Designing a nanobody against an ABC transporter ATPase

How can a binder cover hydrophobic side chains while also satisfying the charged groups around them? That is the problem posed by this site on an ABC transporter ATPase from Sphingobacteriaceae, where tryptophans, leucines and valines lie among arginines and other polar residues. The structures here are computed, and each outcome reflects how a prediction model rates the interface, not a measurement.

Target sequence, possibly one domain of the protein: MQRIWIYQASRELTDGEATRILAELEKFTSQWRAHGTPLAAKAEVRHRRFVILMVDDTVAPPSGCSIDKSVHLLKEIEQELGISLFDRLQVAYRDAGVIKAVPQQEFEQLIRVGKVTGDTVVFNNLVASYPELATHWEVPLRESWHARVFLAER

Starting nanobody: QVQLVESGGGSVQPGGSLRLSCVVSGYTFNIYYVGWFRQVPGKGLEWVSGILRGSGSTYYADSVKGRFTISQDNAKNTVYLQMNSLKPEDTAMYYCAALDIDYYYKRLKEYWGKGTQVTVSS

Modelled complex:
């Protein structure tokens, strides 16, 4: 499986920041190992907002230690850029094609006033594999795990 | 990993009050939502109330709105359900459940307690 991790930035990155992050991640993935074995890995930055790491775990599976090393690099990137990559409480969505990310309370307010509905596209950052980005990453709110949280029918 | 323990159930007369507690232990960093559910034996689960861990926003089923209050104490990792004006139809086993969202391991998981009995009868 081409296993992925999606890390959402707290703000839109500049083109320079996105290029810098990608260069740092590509250096990391080229040297990334589990139990001494090189991982078949790559990195992407999409929409100047999402940092994506991929490992083809059929070649070599990542270990807990190898995942921790990737987290340490991402923490360094947070400090270098003054951003968050681990804020699980921000919700990314499309407003007329523009990607926005807001805290839970603001997202709840947008639902209350009708600016966000069940048809609003949200980003399911829990997708497990690289092929699922095309079909399961950007989904209507009503079809996402977010619906269980933010819509009244639980 | 995550365990939920309910307490505070018991027997009360109609119109009485009880306060349920749900202690959430283990690795609680990823808990996104905590909810209360109830079940009469042989029937399905009914959602009662819920609280978002981040915003603190609270939600209620119509059947309990105005009578029940959910709250949390993050320092104690405890979620409470204050149940007032209890009716015989509130008699059920009450469960708390937590929705765990772990982007690290790509996991969406529900954790459930074992329940606490609430009985409302004359």
């Amino acid at each position: 499986m081409q296993r992925i991790w999606i890390y959402q930035a707290s703000r839109e990155l500049t083109d320079g920041e996105a290029t810098r992050i990608l260069a740092e991640l590509e250096k990391f993935t080229s040297q990334w190992r589990a139990h001494g074995t090189p991982l078949a890995a790559k990195a992407e930055v999409r929409h100047r907002r999402f940092v994506i790491l991929m490992v083809d775990d059929t070649v070599a599976p990542p270990s807990g230690c190898s995942i921790d090393k990737s987290v340490h690099l991402l923490k360094e990137i947070e400090q270098e850029l003054g951003i968050s990559l681990f804020d699980r409480l921000q919700v990314a969505y499309r407003d007329a094609g523009v990607i926005k990310a807001v805290p839970q309370q603001e997202f709840e307010q947008l639902i209350r006033v009708g600016k966000v509905t069940g048809d609003t596209v949200v980003f399911n950052n829990l997708v497990a594999s690289y092929p699922e980005l095309a079909t399961h990453w950007e989904v209507p709110l009503r079809e996402s795990w977010h619906a269980r949280v933010f819509l009244a029918e639980r | 990993q995550v365990q939920l323990v309910e307490s505070g159930g018991g027997s009360v007369q109609p119109g009485g009050s009880l306060r349920l507690s749900c202690v959430v232990s283990g690795y609680t960093f990823n808990i996104y939502y905590v909810g209360w559910f109830r079940q009469v034996p042989g029937k399905g689960l009914e959602w009662v109330s819920g609280i978002l861990r981040g915003s603190g926003s609270t939600y209620y089923a119509d059947s309990v709105k105005g009578r029940f209050t959910i709250s949390q104490d993050n320092a104690k990792n405890t979620v409470y359900l204050q149940m007032n004006s209890l009716k015989p139809e509130d008699t059920a086993m009450y469960y708390c459940a937590a929705l765990d969202i772990d982007y690290y391991y790509k996991r969406l998981k529900e954790y459930w307690g074992k329940g606490t009995q609430v009985t409302v009868s004359s």

Residues are numbered sequentially along each chain, not by an antibody scheme. All mutations are in the binder, and each variant is built from and compared with the best design so far.

1. What does leucine 108 to proline do in CDR3? The variant ranks worse. Leu108 rests against target Leu126 and Trp145, and with proline the complex cannot be modelled reliably. Proline may distort the loop by restricting its backbone.

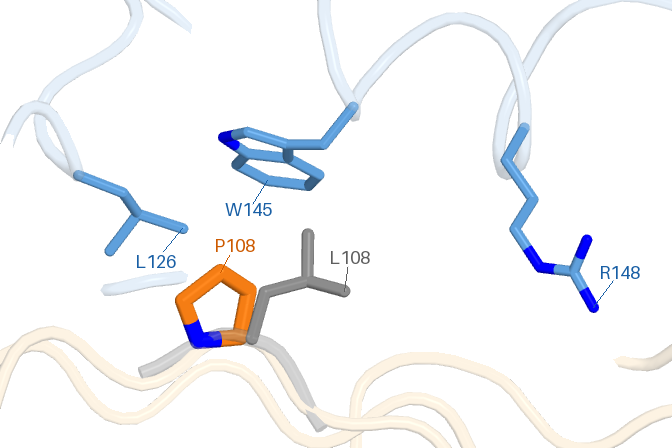
Leucine 108 to proline near target Leu126, Trp145 and Arg148, with the old side chain gray, the new one orange and target residues blue. Each close-up shows one of several predicted models, with close polar atoms joined by dashes; the text follows the consensus of the predictions, so the two can differ.

2. How does glycine 54 to glutamate fare in CDR2? It is predicted to be deleterious. The Gly54 backbone hydrogen-bonds to target Gln104, whereas the variant has no dependable placement. A side chain here may be hard to fit with the surrounding residues as they are.

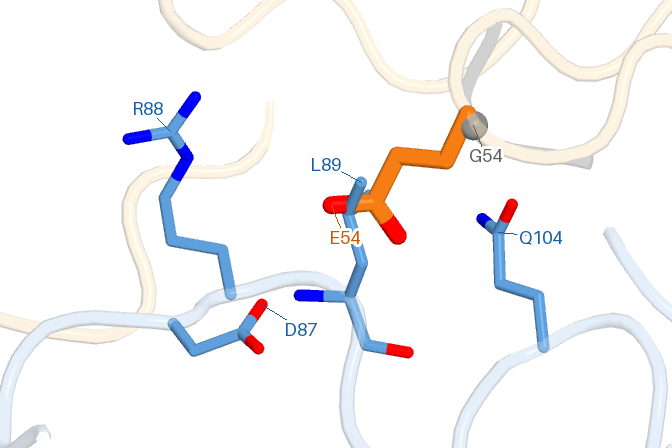
Glycine 54 to glutamate, overlaid on the earlier design's pose, near target Arg88, Leu89 and Gln104.

3. What follows from phenylalanine 29 to glutamine, serine 55 to threonine and tyrosine 104 to histidine? The combination ranks far worse. The original residues span all three CDRs: Phe29 makes a backbone hydrogen bond to target Arg88, Ser55 bonds to target Gln104 and Glu108, and Tyr104 lies against target Ile67 and Val71. The new arrangement is uncertain, and no single mutation can be blamed.

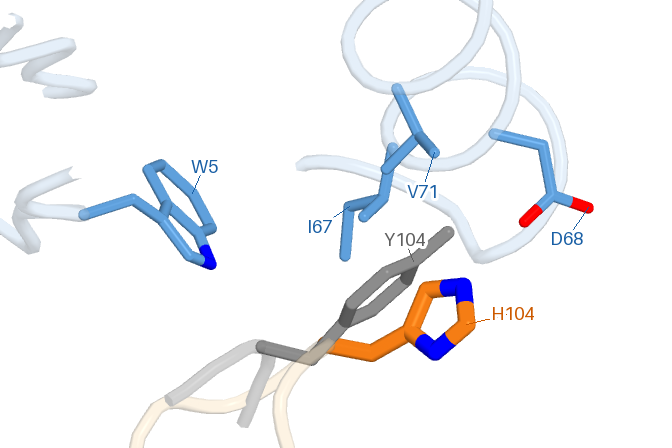
Tyrosine 104 to histidine beside target Trp5, Ile67, Asp68 and Val71.

4. What about isoleucine 101 to arginine in CDR3? This is computed to be strongly unfavorable. Ile101 covers target Leu126 and Trp145, and no convincing complex emerges with arginine. A long, positive side chain probably suits neither this hydrophobic patch nor nearby target Arg88.

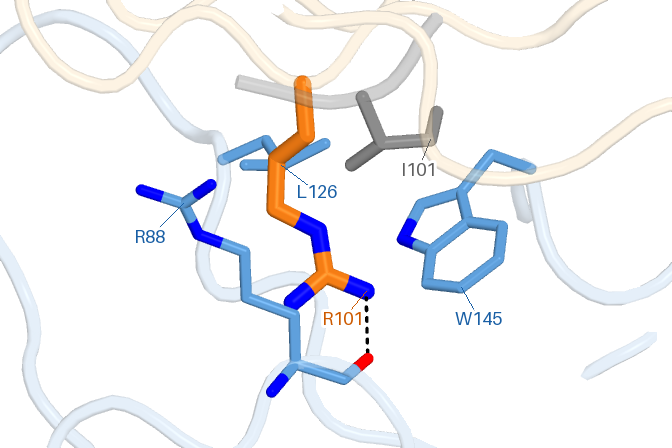
Isoleucine 101 to arginine with target Arg88, Leu126 and Trp145.

5. How do glycine 54 to asparagine, tyrosine 103 to leucine and leucine 108 to phenylalanine act together? They are expected to reduce affinity greatly. In CDR3, Tyr103 and Leu108 both touch target Leu126 and Trp145. Reshaping them might spoil that fit, but the CDR2 mutation could also contribute, and the variant's contacts are unresolved.

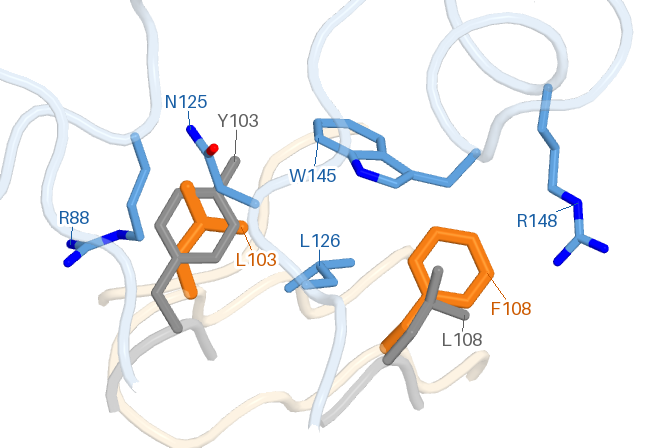
Tyrosine 103 to leucine and leucine 108 to phenylalanine around target Arg88, Leu126 and Trp145.

6. What is the effect of glycine 54 to tyrosine? It ranks worse. The glycine's backbone bond to target Gln104 gives way to an uncertain binding arrangement. As with glutamate alone, this version of CDR2 may accommodate a larger residue poorly.

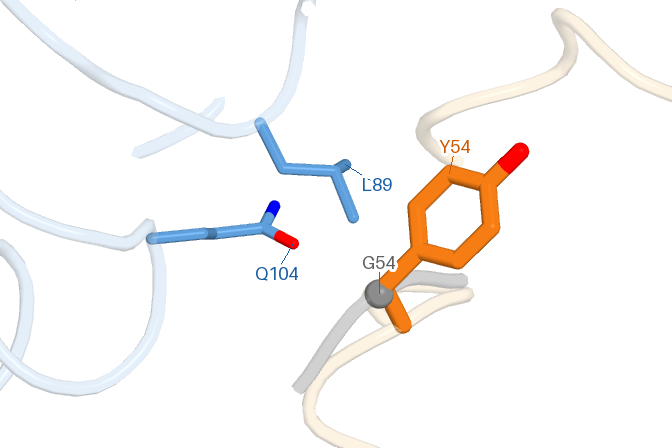
Glycine 54 to tyrosine near target Leu89 and Gln104.

7. What happens with tyrosine 59 to alanine in CDR2? The mutation is computed to be unfavorable. Tyr59 hydrogen-bonds to target Glu108 and leans on target Arg154, while alanine keeps no lasting contact. Binder Ser55 also loses its bond to target Glu108, and gains elsewhere, such as binder Tyr32 bonding to target Gln104, apparently do not compensate.

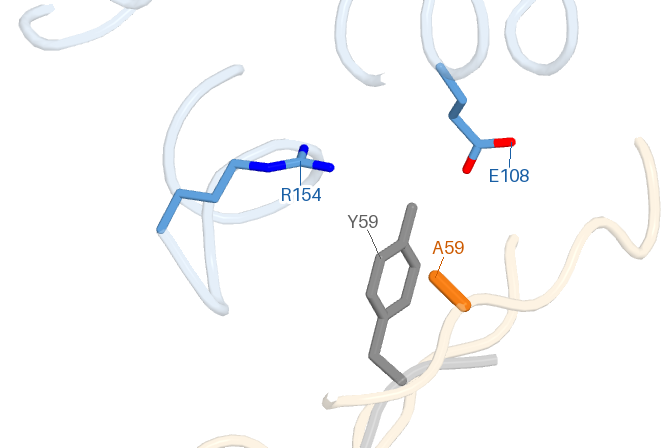
Tyrosine 59 to alanine beside target Glu108 and Arg154.

8. What comes of asparagine 30 to methionine, tyrosine 59 to leucine and leucine 108 to phenylalanine? The set is predicted to be strongly deleterious. Asn30 in CDR1 hydrogen-bonds to target Arg88, as Tyr59 does to target Glu108, and neither replacement side chain can supply such a bond. That may matter, but without a reliable structure or separate tests the cause stays open.

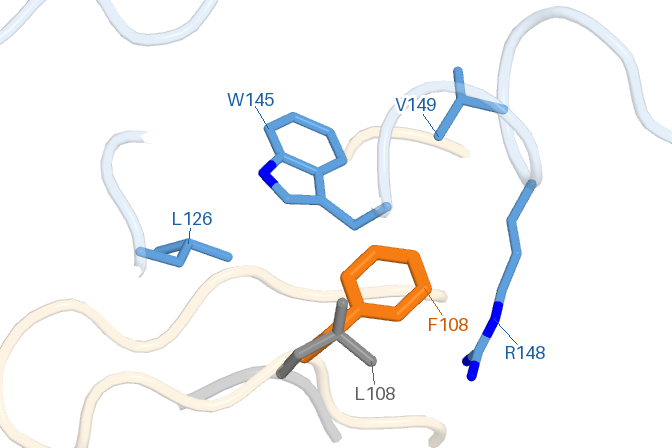
Leucine 108 to phenylalanine among target Leu126, Trp145, Arg148 and Val149.

9. How does glutamate 110 to tyrosine compare? It is predicted to be neutral and is not kept. Glu110 in CDR3 forms a salt bridge with target Arg148, while tyrosine finds no steady partner. This bridge seems to add little, perhaps because water competes for both charges.

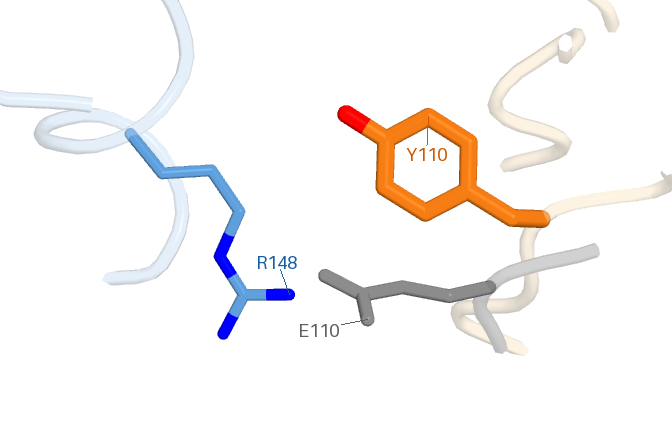
Glutamate 110 to tyrosine near target Arg148.

10. What do tyrosine 33 to alanine, glycine 54 to phenylalanine and lysine 106 to asparagine do? Together they rank worse. Tyr33 in CDR1 touches target Arg154, while Lys106 in CDR3 lies along target Trp5 and Leu126 and bonds to the backbone of target Asn125. Shorter side chains may forfeit these contacts, though the modelled complex is too uncertain to tell.

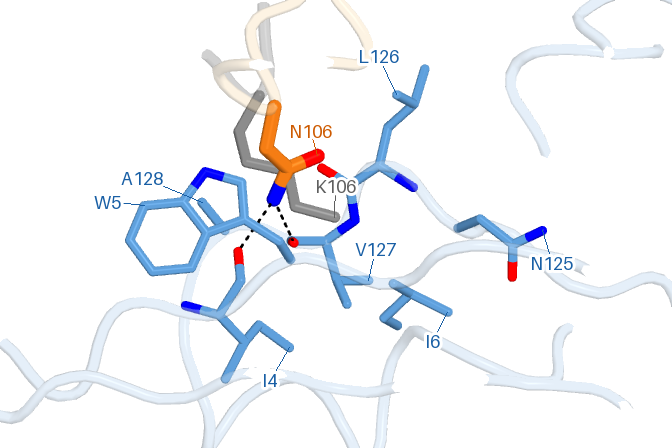
Lysine 106 to asparagine with target Trp5, Asn125 and Leu126.

11. What do leucine 52 to isoleucine, glycine 54 to glutamate and lysine 106 to histidine do? They are expected to enhance affinity, and all three are carried forward in the best design so far. Ile52 in CDR2 keeps contact with target Val149 and exchanges target Glu108 and Phe150 for Gln104. Glu54 trades the backbone bond to target Gln104 for a salt bridge with target Arg88 and contact with target Leu89. His106 stays against target Trp5 and bonds to the target backbone at Ile6 as well as Asn125. Since Glu54 alone ranks worse, its effect appears to depend on the accompanying mutations, and none earns the credit individually.

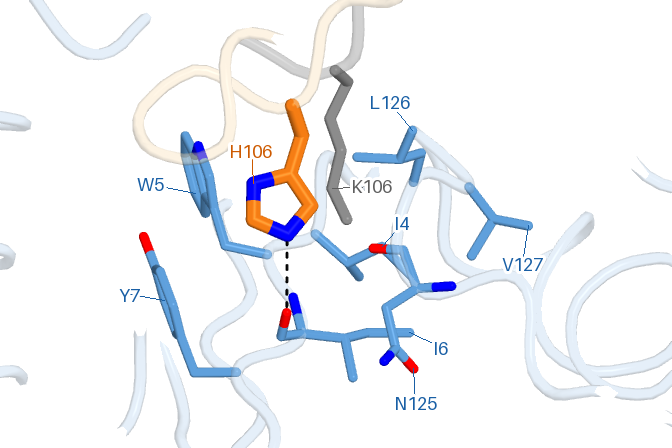
Lysine 106 to histidine with target Trp5, Ile6 and Asn125.

12. What results from tyrosine 103 to aspartate, tyrosine 104 to serine and leucine 108 to methionine? This CDR3 combination is computed to be unfavorable. Asp103 only grazes target Arg88 and Leu126, which the tyrosine covers. Ser104 gives up contacts with target Val71, Lys75 and Phe86 for a backbone bond to target Trp5, and Met108 retains target Trp145 but not Leu126. The salt bridge from binder Glu54 also disappears, so lost packing and lost charge pairing may both count.

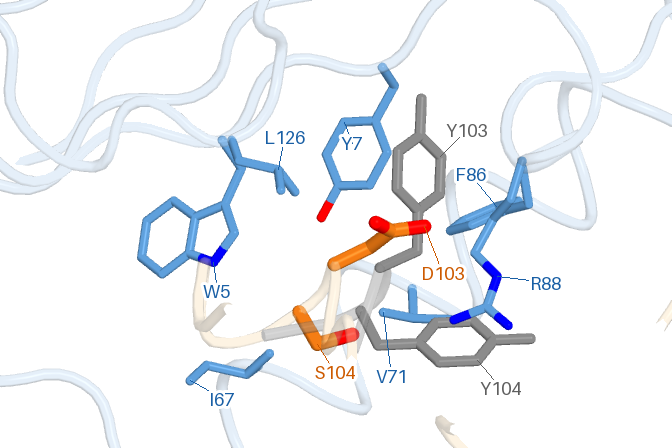
Tyrosine 104 to serine and tyrosine 103 to aspartate near target Trp5, Val71, Phe86, Arg88 and Leu126.

13. What about tyrosine 103 to phenylalanine? It ranks about the same, and tyrosine stays. Either ring sits against target Arg88 and Leu126, which suggests that the hydroxyl is dispensable.

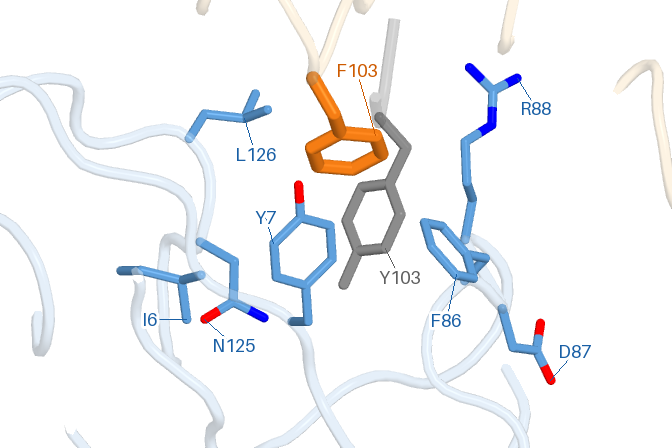
Tyrosine 103 to phenylalanine beside target Arg88, Asn125 and Leu126.

14. How do asparagine 30 to glutamate, tyrosine 33 to glutamate and tyrosine 104 to isoleucine fare? A large reduction in affinity is expected. Beforehand, the Asn30 backbone bonds to target Arg88, Tyr33 touches target Val149, and Tyr104 engages target Val71, Lys75 and Phe86. The variant cannot be placed with confidence. Losing two rings or adding poorly positioned charges could each be responsible.

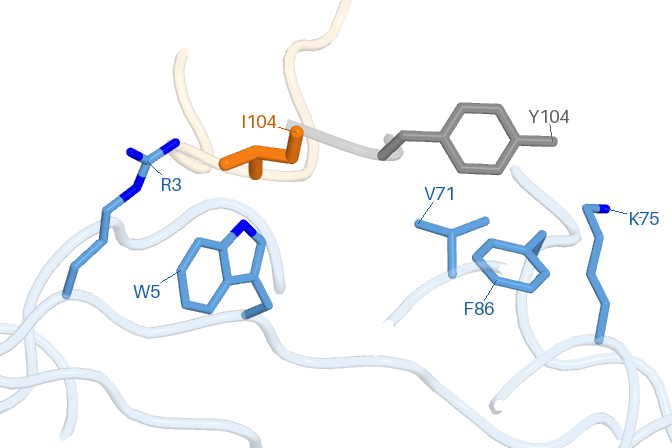
Tyrosine 104 to isoleucine, overlaid on the earlier design's pose, near target Val71, Lys75 and Phe86.

15. What is the effect of leucine 108 to glutamate? It is predicted to be strongly beneficial and is kept. Leucine touches target Leu126 and Trp145, whereas glutamate keeps the Trp145 contact and forms a salt bridge with target Arg148. Its methylene groups plausibly preserve some packing while its carboxylate pairs with the arginine, something proline, phenylalanine and methionine cannot do. Binder Leu99 also reaches target Arg148. The gain comes even though binder Tyr104 leaves target Val71 and Phe86, and framework Lys65 approaches the like charge of target Arg112.

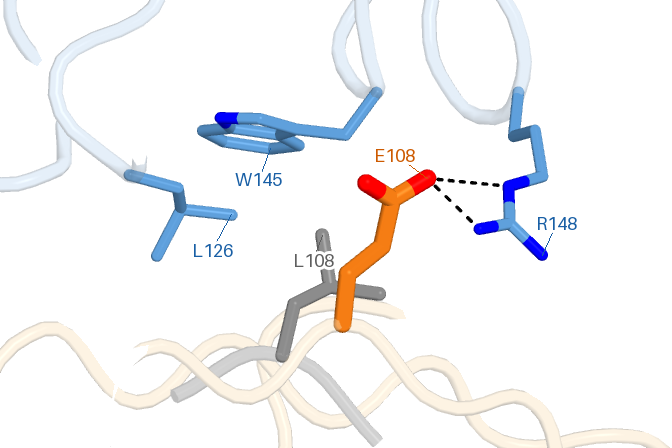
Leucine 108 to glutamate with target Leu126, Trp145 and Arg148.

The best design overall is variant 15, which ranks far better than the start. It carries leucine 52 to isoleucine, glycine 54 to glutamate, lysine 106 to histidine and leucine 108 to glutamate, and its interface is predicted with confidence.

Final nanobody: QVQLVESGGGSVQPGGSLRLSCVVSGYTFNIYYVGWFRQVPGKGLEWVSGIIRESGSTYYADSVKGRFTISQDNAKNTVYLQMNSLKPEDTAMYYCAALDIDYYYHREKEYWGKGTQVTVSS

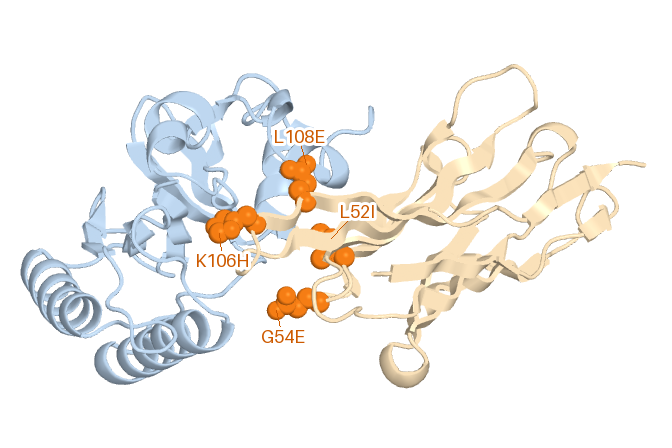
The final complex, with the target pale blue, the binder pale orange and side chains that differ from the start as orange spheres.

What does this target want from a binder? The predictions favor a hydrophobic center with acids placed to meet the surrounding arginines. Binder Tyr32, Ile101 and an aromatic ring at 103 cover the patch formed by target Leu89, Leu126, Trp145 and Val149. Glutamate at binder position 108, paired with target Arg148, is the clearest single gain, while the bridge from binder Glu110 appears optional in the starting design. Binder Glu54 pairs with target Arg88 but is favored only as tested alongside Ile52 and His106. Binder Tyr59 is worth keeping, as are Tyr33 and Tyr104 on the weaker evidence of combined mutations.

The predictions disfavor arginine at binder position 101, proline at 108, alanine at 59, and glutamate or tyrosine introduced alone at 54. Combinations that strip aromatic rings from the interface also rank worse, even when they add negative charge. An acid seems most useful where it can reach a particular arginine while leaving the central packing in place.